# Reshaping a Strand-and-Helix Binder for a Velvet Domain

The target is a velvet domain-containing protein from Mortierellaceae.

Target sequence: MTFESVGGRIIISQAGGVTSPDSRITVRLVDMSRPEAGGITVSRQVILTGPRGRPFPIEFKILFDSQVYNPEKKYALSARIEEMTGDERLQYISAYHHPLPMNGRTLYGINILVQTIC

Starting binder sequence, the first baseline: MKEAFEIDYKKEEVTPELIAAARAFMYKVAGEMGFNIEKSKFMEIVEGDRLRLRLDKYDADEENQ

A model of the two together, with the target as the first chain:
């Protein structure tokens, strides 16, 4: 059995950003074979920001099963940050899916740029 | 502070051996990251034709409040 990981940082373009308190960060590894449905989630990591929020950059690490990885498919990362309270407002989203190298091995140093939602 | 790992599968592709291996790897990585293994919880979540293997992780600092 072989499991691997993809890791890196969630970043913003503006200095000094901090998430809202009590928010949920969701990073997804996505199989892009069905892009019309937003892709097929292969794995994800959830991070709760807690009562003080979380300053950028935010480290992430996603685990995946290298035996189901298919080098013929395209994979990508995306990130969302949503408030958990009230109406669950979306605070940040990655502007695009970040393409991944296709060898099915552990990768580090990936930056996912997110932007605020107006 | 709480984090979670998830790996998604088609339900029919999952075997008991795969579940055991995923669980072991998730706990290993959580331990390497400094989470409280004793408070972490492994779950199998069925949604339609998919099965999600999930580990909820708790910060070690939660025991020091």
């Amino acid at each position: 059995m072989t499991f691997e990981s993809v890791g890196g940082r969630i970043i913003i373009s503006q200095a000094g950003g901090v998430t809202s308190p009590d928010s949920r960060i969701t990073v997804r590894l996505v199989d892009m074979s069905r892009p019309e449905a937003g892709g097929i989630t292969v794995s994800r990591q959830v991070i709760l920001t807690g009562p003080r929020g979380r300053p950028f950059p935010i480290e992430f690490k996603i685990l995946f099963d290298s035996q189901v990885y298919n080098p013929e498919k395209k994979y990508a990362l995306s990130a969302r940050i949503e408030e958990m309270t009230g109406d669950e407002r979306l605070q940040y989203i990655s502007a695009y899916h970040h393409p991944l190298p296709m060898n099915g091995r552990t990768l580090y140093g990936i930056n996912i740029l997110v932007q605020t939602i107006c | 502070m709480k984090e979670a790992f998830e790996i998604d599968y088609k339900k029919e592709e999952v075997t008991p051996e795969l579940i055991a291996a995923a669980r072991a790897f998730m706990y290993k990585v959580a331990g390497e990251m400094g989470f409280n293994i004793e408070k972490s919880k492994f779950m199998e979540i069925v949604e339609g034709d998919r099965l999600r293997l999930r580990l909820d992780k708790y910060d070690a600092d939660e025991e020091n409040q």

Every structure and every binding outcome described here is computed; nothing has been measured in the laboratory.

## Methionine 1 to Tyrosine, Tyrosine 9 to Arginine

Binder Met1, in the leading loop, packs against target Leu48. Binder Tyr9, at the end of the first strand, packs on target Asp65 and Val68 and hydrogen-bonds to Asp65. Think of this pair as a severe predicted downgrade to binding; the baseline stays as it is. The model finds no reliable placement for either new side chain, so there are no contacts from which to read a cause.

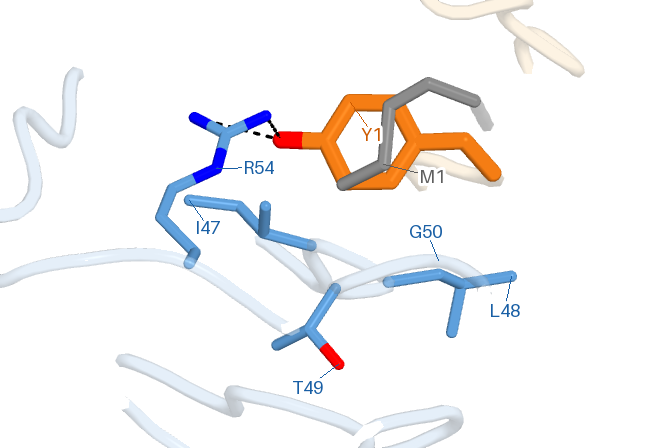
Binder methionine 1 to tyrosine, near target Ile47, Leu48 and Arg54, with the old side chain in gray, the new one in orange and target residues in blue. Dashes in these pictures mark polar contacts in a single prediction; the discussion ignores those that don't recur across predictions.

## Alanine 4 to Leucine, Glutamate 6 to Aspartate

Both residues sit on the binder's first strand. Ala4 pairs backbone to backbone with target Val46; Glu6 does the same with target Arg44, and its side chain forms a salt bridge there. The binder with both mutations is predicted to underperform the baseline, which is kept. Leu4 adds packing on Val46, and Asp6 keeps the salt bridge, so the contacts do not explain the loss. The extra bulk at position 4 may carry a cost.

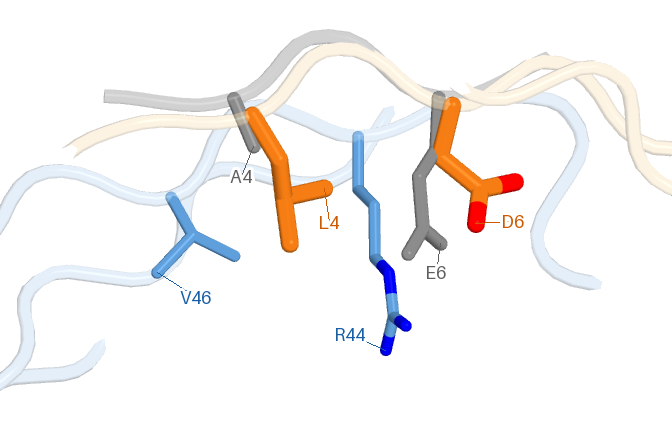
Binder alanine 4 to leucine and glutamate 6 to aspartate, beside target Val46 and Arg44.

## Glutamate 3 to Glutamine, Phenylalanine 5 to Methionine, Alanine 21 to Leucine

On the binder's first strand, Glu3 hydrogen-bonds to target Gln45, packs on Ile47 and forms a salt bridge with Arg54, while Phe5 packs on Leu63. Ala21, on the first helix, packs on target Met1 and Phe3. Here's what the trio does to this binder: predicted affinity stays about the same, and the baseline is not replaced. Gln3 gives up the salt bridge but keeps its other contacts, Met5 still packs on Leu63, and Leu21 only grazes Phe3. Small gains and losses may cancel, but the trio cannot be separated.

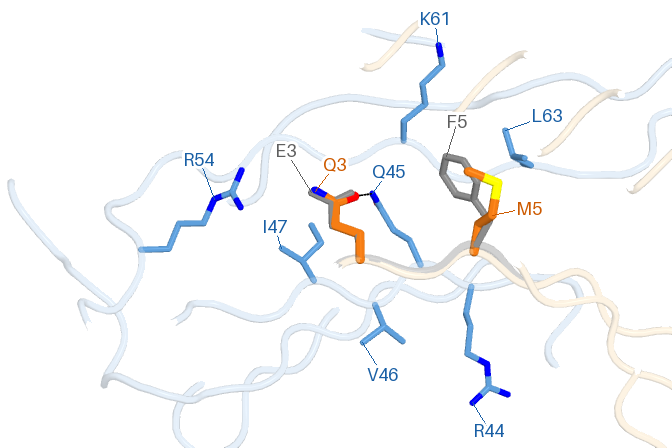
Binder glutamate 3 to glutamine and phenylalanine 5 to methionine, near target Gln45, Ile47, Arg54 and Leu63.

## Methionine 1 to Arginine, Glutamate 6 to Leucine, Glutamate 17 to Glutamine

Binder Met1 packs on target Leu48, and Glu6 holds its salt bridge with Arg44. Glu17, on the first helix, makes only slight contact with target Met1. Scored against the baseline, this variant's predicted binding is judged worse, and the mutations are dropped. Arg1 has no steady contact, Leu6 keeps the backbone pairing and packing but not the salt bridge, and Gln17 changes little. Losing the negative charge opposite Arg44 is a plausible contributor.

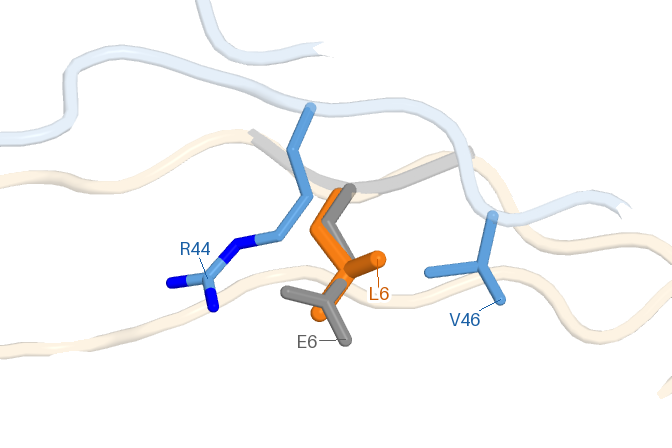
Binder glutamate 6 to leucine, beside target Arg44 and Val46.

## Methionine 1 to Phenylalanine, Glutamate 17 to Aspartate

Again the old residues are Met1, packed on target Leu48, and Glu17, lightly touching target Met1. I'd call this pair a predicted loser for binding the target, so the baseline holds. Phe1 still packs on Leu48 and Asp17 still grazes Met1. Binder Ile7 loses its packing on Ser43, but that alone does not clearly explain the result.

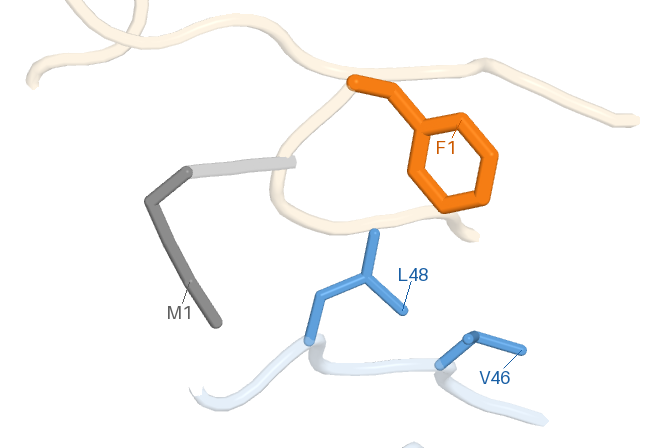
Binder methionine 1 to phenylalanine, near target Val46 and Leu48, with the old binder laid onto the new pose.

## Alanine 4 to Isoleucine, Phenylalanine 25 to Methionine

Ala4 offers target Val46 little beyond its backbone pairing. Phe25, on the binder's first helix, packs on target Phe3 and Leu63. Think of this pair as a large predicted downgrade to binding; neither mutation is carried forward. Ile4 packs on Val46, while Met25 keeps Phe3, gains target Met1 and loses Leu63. The lost packing on Leu63 may matter more than the new contacts.

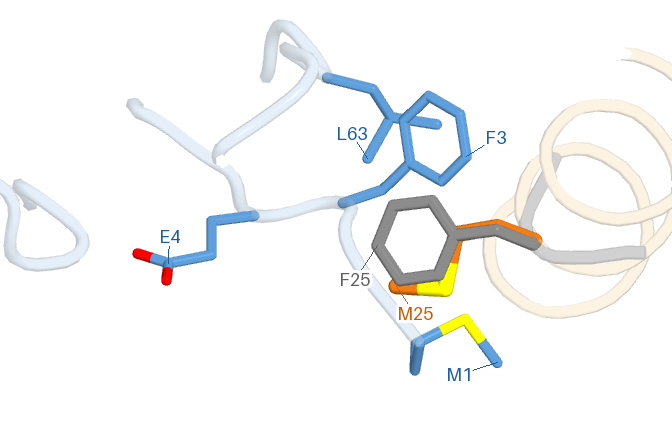
Binder phenylalanine 25 to methionine, near target Met1, Phe3 and Leu63.

## Methionine 1 to Leucine, Phenylalanine 5 to Leucine

Met1 packs on target Leu48 and Phe5 on target Leu63. The binder with two leucines is predicted to underperform the baseline, which stays in place. Yet Leu1 keeps its contact, and Leu5 keeps Leu63 while adding Gln45. Ile7 no longer packs on Ser43, but the contacts as a whole leave the result largely unexplained.

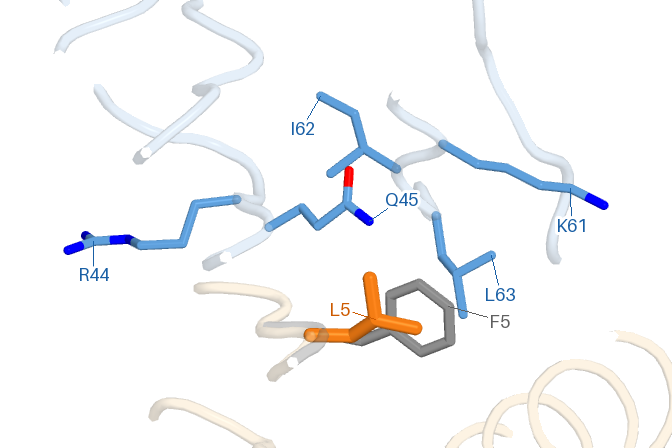
Binder phenylalanine 5 to leucine, near target Gln45 and Leu63.

## Isoleucine 7 to Valine, Arginine 50 to Glutamine

Binder Ile7, on the first strand, packs on target Phe3, Ser43, Leu63 and Phe64. Arg50, on the third strand, lightly touches Ile40 and Thr41. Here's what the pair does to this binder: it lowers predicted affinity, and the baseline is unchanged. Val7 retains only Ser43, and Gln50 has no steady contact. The shorter valine probably fills the greasy patch less well.

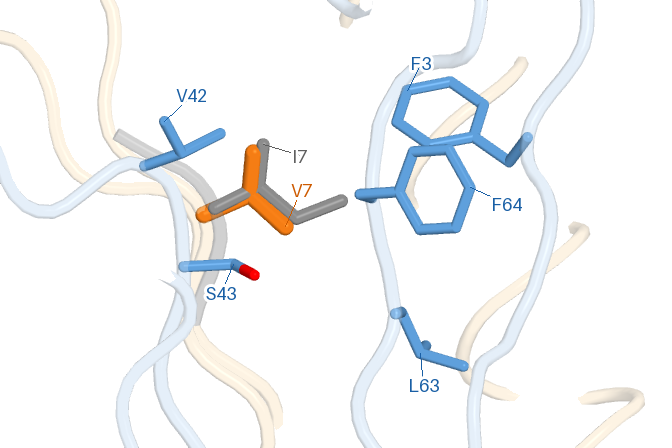
Binder isoleucine 7 to valine, near target Phe3, Ser43, Leu63 and Phe64.

## Alanine 4 to Valine, Methionine 26 to Glutamate

Ala4 pairs with target Val46 through its backbone, and Met26, on the binder's first helix, packs on target Leu63. Scored against the baseline, this variant's predicted binding is judged far worse, and it is set aside. Val4 gains packing on Val46, but Glu26 loses touch with the target. Binder Glu3, Phe5 and Ala22 also lose contacts, while Lys10, Glu13 and Lys28 pick up others. A charged side chain is likely a poor substitute for methionine beside Leu63.

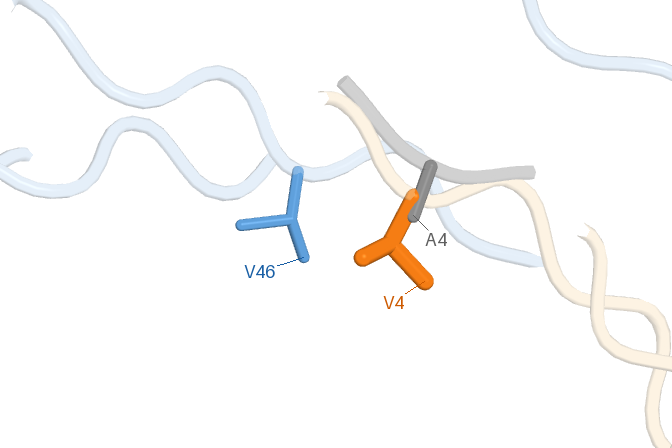
Binder alanine 4 to valine, beside target Val46.

## Lysine 2 to Arginine, Phenylalanine 5 to Leucine, Alanine 22 to Isoleucine

Binder Lys2 pairs backbone to backbone with target Leu48, Phe5 packs on Leu63, and Ala22, on the first helix, packs on Phe3. I'd call this trio a clear loser in predicted binding, by a wide margin; the baseline remains. Arg2 keeps its pairing, Leu5 adds Gln45, and Ile22 stays on Phe3. Elsewhere, Ile7 loses Ser43 and Val29 loses Leu63. The larger side chain at 22 may disturb the helix's packing.

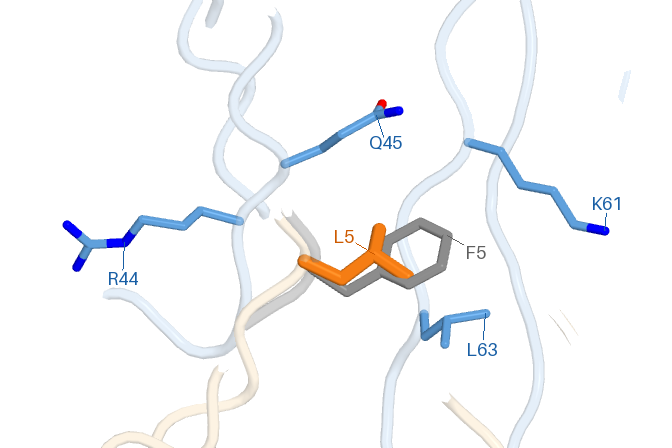
Binder phenylalanine 5 to leucine, near target Gln45, Lys61 and Leu63.

## Aspartate 8 to Isoleucine, Asparagine 36 to Aspartate

Binder Asp8, on the first strand, packs on target Thr41 and pairs backbone to backbone with Val42. Asn36, in a loop, has no steady contact. Think of this pair as a predicted upgrade to binding; both mutations enter the new baseline. Ile8 keeps the backbone pairing and packs on Val42 and Ser43, while Asp36 still touches nothing steadily. Binder Arg50 also gains a side-chain hydrogen bond to the backbone of Thr41. A greasy residue probably suits Val42 better than a charged one, though the two mutations are not tested apart.

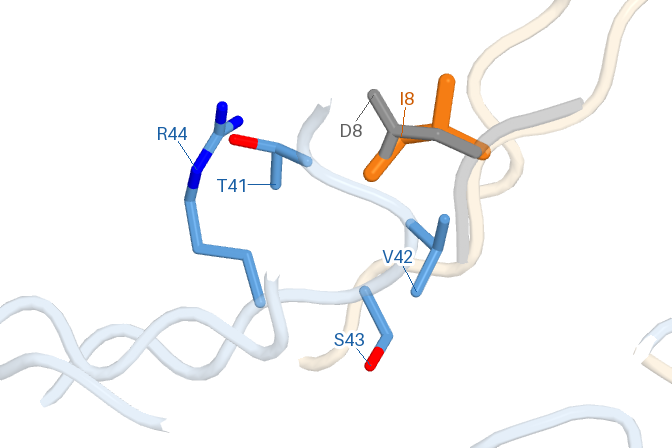
Binder aspartate 8 to isoleucine, near target Thr41, Val42 and Ser43.

## Phenylalanine 25 to Tyrosine, Serine 40 to Alanine, Lysine 57 to Methionine

In this baseline, binder Phe25 packs on target Phe3, Glu4 and Leu63. Ser40, in a loop, has no steady contact, and Lys57, on the third strand, only brushes Gln45. The binder with all three mutations is predicted to outbind the baseline and replaces it. Tyr25 keeps the packing and adds a side-chain hydrogen bond to the backbone of Glu4; Ala40 and Met57 make no steady contact. Binder Phe5 gains Gln45, and Leu18 and Ala21 gain target Met1, while Arg50 loses its hydrogen bond. Tyrosine's mix of ring and polar group is a likely contributor, not a proven one.

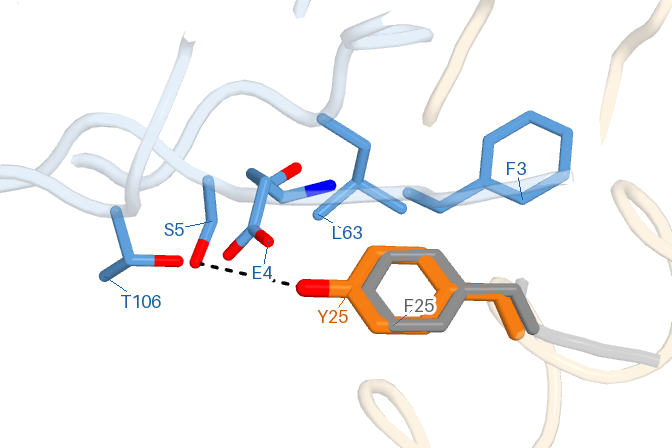
Binder phenylalanine 25 to tyrosine, near target Phe3, Glu4 and Leu63.

## Glutamate 6 to Tryptophan, Isoleucine 7 to Leucine

Glu6 holds its salt bridge with target Arg44, and Ile7 now packs on Phe3 and Leu63. Here's what the pair does to this binder: predicted affinity falls, and the baseline stays. Trp6 keeps the backbone pairing, packs on Arg44 and Val46, and gains a backbone hydrogen bond to Ser43, but has no charge to offer. Leu7 even adds Phe64, while Ile8 loses Ser43. The missing salt bridge may outweigh the added packing.

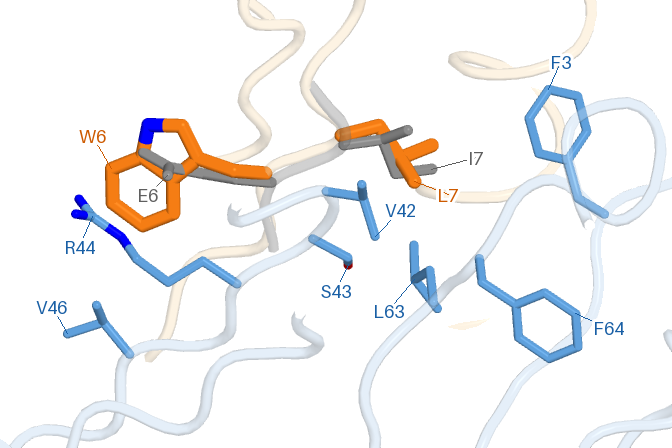
Binder glutamate 6 to tryptophan and isoleucine 7 to leucine, near target Arg44, Val46, Phe3 and Phe64.

## Glutamate 13 to Tryptophan, Leucine 18 to Phenylalanine, Glutamate 63 to Asparagine

Binder Glu13, in a loop, lightly touches target Val68. Leu18, on the first helix, packs on target Met1, and Glu63, in a loop, touches nothing steadily. Scored against the baseline, this variant's predicted binding is judged worse, and nothing is carried forward. Trp13 packs on Val68, but Phe18 leaves Met1 for slight contacts with Phe3, Asp65, Gln67 and Val68. Asn63 remains free. The bulkier ring at 18 may not fit where leucine does.

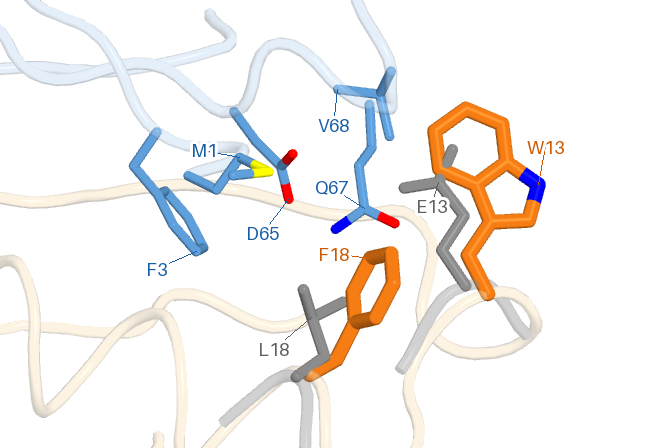
Binder glutamate 13 to tryptophan and leucine 18 to phenylalanine, near target Met1, Gln67 and Val68.

## Phenylalanine 5 to Tyrosine, Glutamate 6 to Tyrosine

Phe5 packs on target Gln45 and Leu63, and its neighbor Glu6 pairs with Arg44 by backbone and by charge. I'd call this pair a predicted loser for binding the target, and a heavy one; the baseline is kept. The whole binder shifts in the model, and neither tyrosine keeps a steady contact. Removing the acid that faces Arg44 may help loosen the original placement.

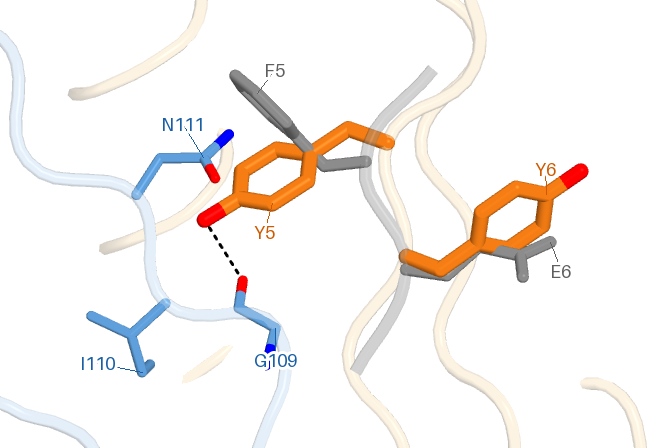
Binder phenylalanine 5 and glutamate 6 to tyrosine, near target Gly109, Ile110 and Asn111, with the old binder laid onto the new pose.

## Glutamate 3 to Leucine, Alanine 22 to Arginine

Glu3 contacts target Gln45, Ile47 and Arg54, the last through a salt bridge, and Ala22 packs on Phe3. Think of this pair as a large predicted downgrade to binding; the baseline stands. Leu3 packs on Gln45 and Ile47 but loses the hydrogen bond and salt bridge. Arg22 gains a salt bridge with Asp65, yet binder Ala21, Tyr25 and Met26 each lose a contact. The new charge pair apparently does not repay those losses.

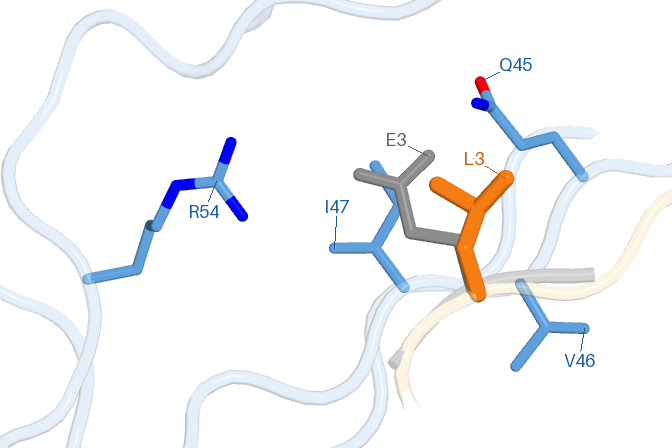
Binder glutamate 3 to leucine, near target Gln45, Ile47 and Arg54.

## Isoleucine 8 to Tyrosine, Leucine 18 to Tryptophan, Tyrosine 25 to Tryptophan

Ile8 packs on target Thr41, Val42 and Ser43, and Leu18 on target Met1. Tyr25 packs on Phe3, Glu4 and Leu63 and hydrogen-bonds to the backbone of Glu4. The binder with these three aromatics is predicted to underperform the baseline, which is retained. Tyr8 gains a hydrogen bond to Arg44 and Trp18 one to Asp65, but Trp25 keeps only Phe3. The contacts lost at 25 are a likely part of the cost.

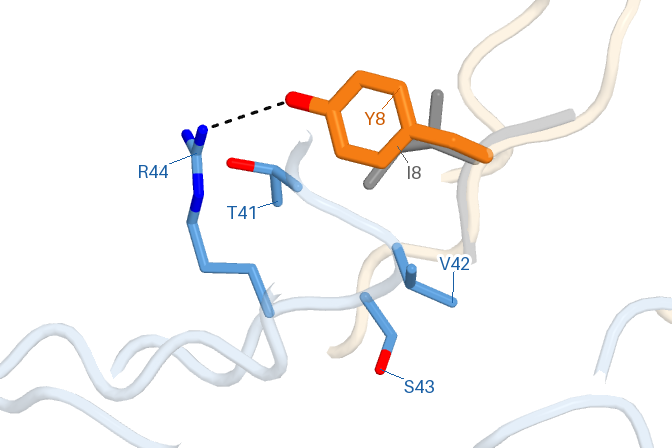
Binder isoleucine 8 to tyrosine, near target Thr41, Val42 and Arg44.

## Methionine 1 to Tyrosine, Phenylalanine 5 to Arginine, Glutamate 6 to Glutamine

Met1 packs on target Leu48, Phe5 on Gln45 and Leu63, and Glu6 forms its salt bridge with Arg44. Here's what the trio does to this binder: it sharply lowers predicted affinity, and the baseline is unchanged. Tyr1 keeps Leu48, Arg5 keeps its packing and hydrogen-bonds to the backbone of Lys61, and Gln6 hydrogen-bonds to Arg44. Still, neutral glutamine cannot replace the salt bridge, which may be part of the problem.

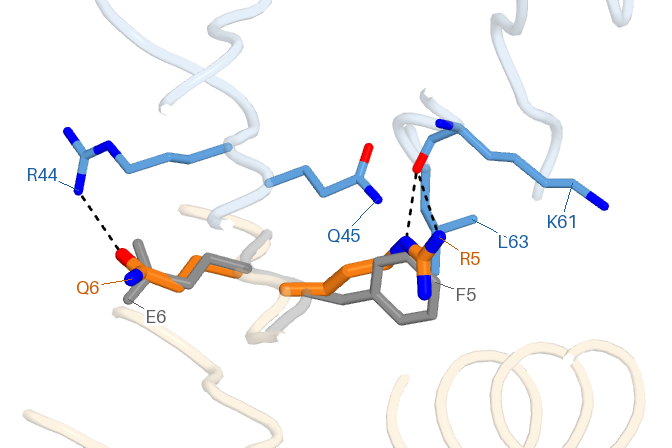
Binder phenylalanine 5 to arginine and glutamate 6 to glutamine, near target Arg44, Lys61 and Leu63.

## Methionine 1 to Isoleucine, Glutamate 3 to Tyrosine

Met1 packs on target Leu48, and Glu3 joins Gln45, Ile47 and Arg54. Scored against the baseline, this variant's predicted binding is judged far worse, and both mutations are dropped. Ile1 makes only slight contacts around Leu48. Tyr3 packs on Ile47 and hydrogen-bonds to Arg54, but loses Gln45 and the salt bridge. An uncharged ring is probably a weaker partner for Arg54 than an acid.

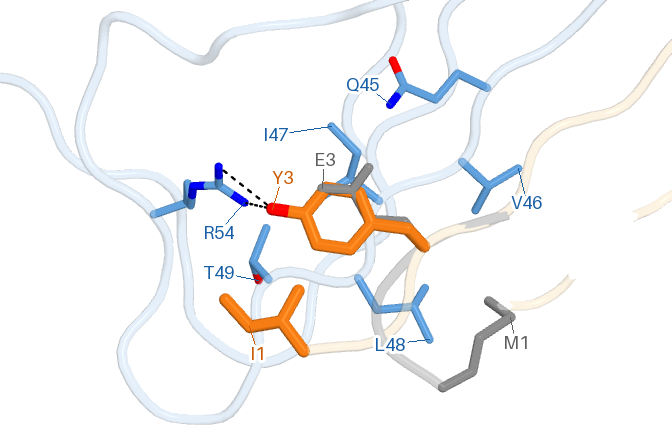
Binder methionine 1 to isoleucine and glutamate 3 to tyrosine, near target Ile47, Leu48 and Arg54.

## The Final Design

The best design overall is the baseline formed by the phenylalanine 25 to tyrosine group. It carries five mutations: aspartate 8 to isoleucine, asparagine 36 to aspartate, phenylalanine 25 to tyrosine, serine 40 to alanine and lysine 57 to methionine. Its predicted binding is far better than that of the starting design.

Final binder sequence: MKEAFEIIYKKEEVTPELIAAARAYMYKVAGEMGFDIEKAKFMEIVEGDRLRLRLDMYDADEENQ

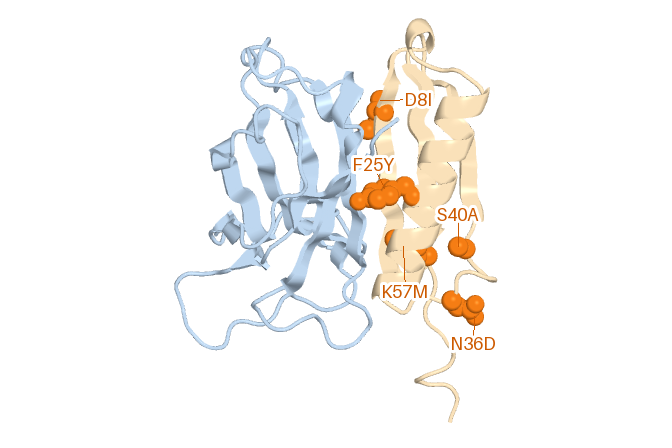
The whole final complex, with the target in pale blue, the binder in pale orange and the side chains that differ from the start as orange spheres.

## What This Target Wants from a Binder

The predictions favor a binder strand paired along target residues 42 to 48, with a helix covering target Phe3 and Leu63. Along the strand, acids suit positions 3 and 6, facing target Arg54 and Arg44. Every replacement at 6 comes with a predicted loss, even aspartate, which keeps the salt bridge; at 3, glutamine is tolerated in one combination, while leucine and tyrosine appear in much weaker designs.

Position 5 favors a greasy side chain against Leu63: phenylalanine serves well, methionine is tolerated in that same combination, and tyrosine and arginine accompany large losses. Isoleucine looks best at 7, and at 8 it appears in a better design than aspartate does. Alanine is the safer choice at 4, since leucine, isoleucine and valine all arrive with losses despite added packing. No substitute for methionine at 1 improves the prediction.

On the helix, position 25 favors a ring that reaches Phe3 and Leu63, ideally tyrosine with its link to the backbone of Glu4; methionine and tryptophan fare worse. The predictions also favor small alanine at 22, leucine at 18 and an uncharged, greasy residue at 26.

The things to avoid are lost charge pairs with the arginines, charge placed against Leu63, and bulk added merely to gain contacts. Because every design changes several residues together, these remain preferences for combinations, not proven effects of single positions.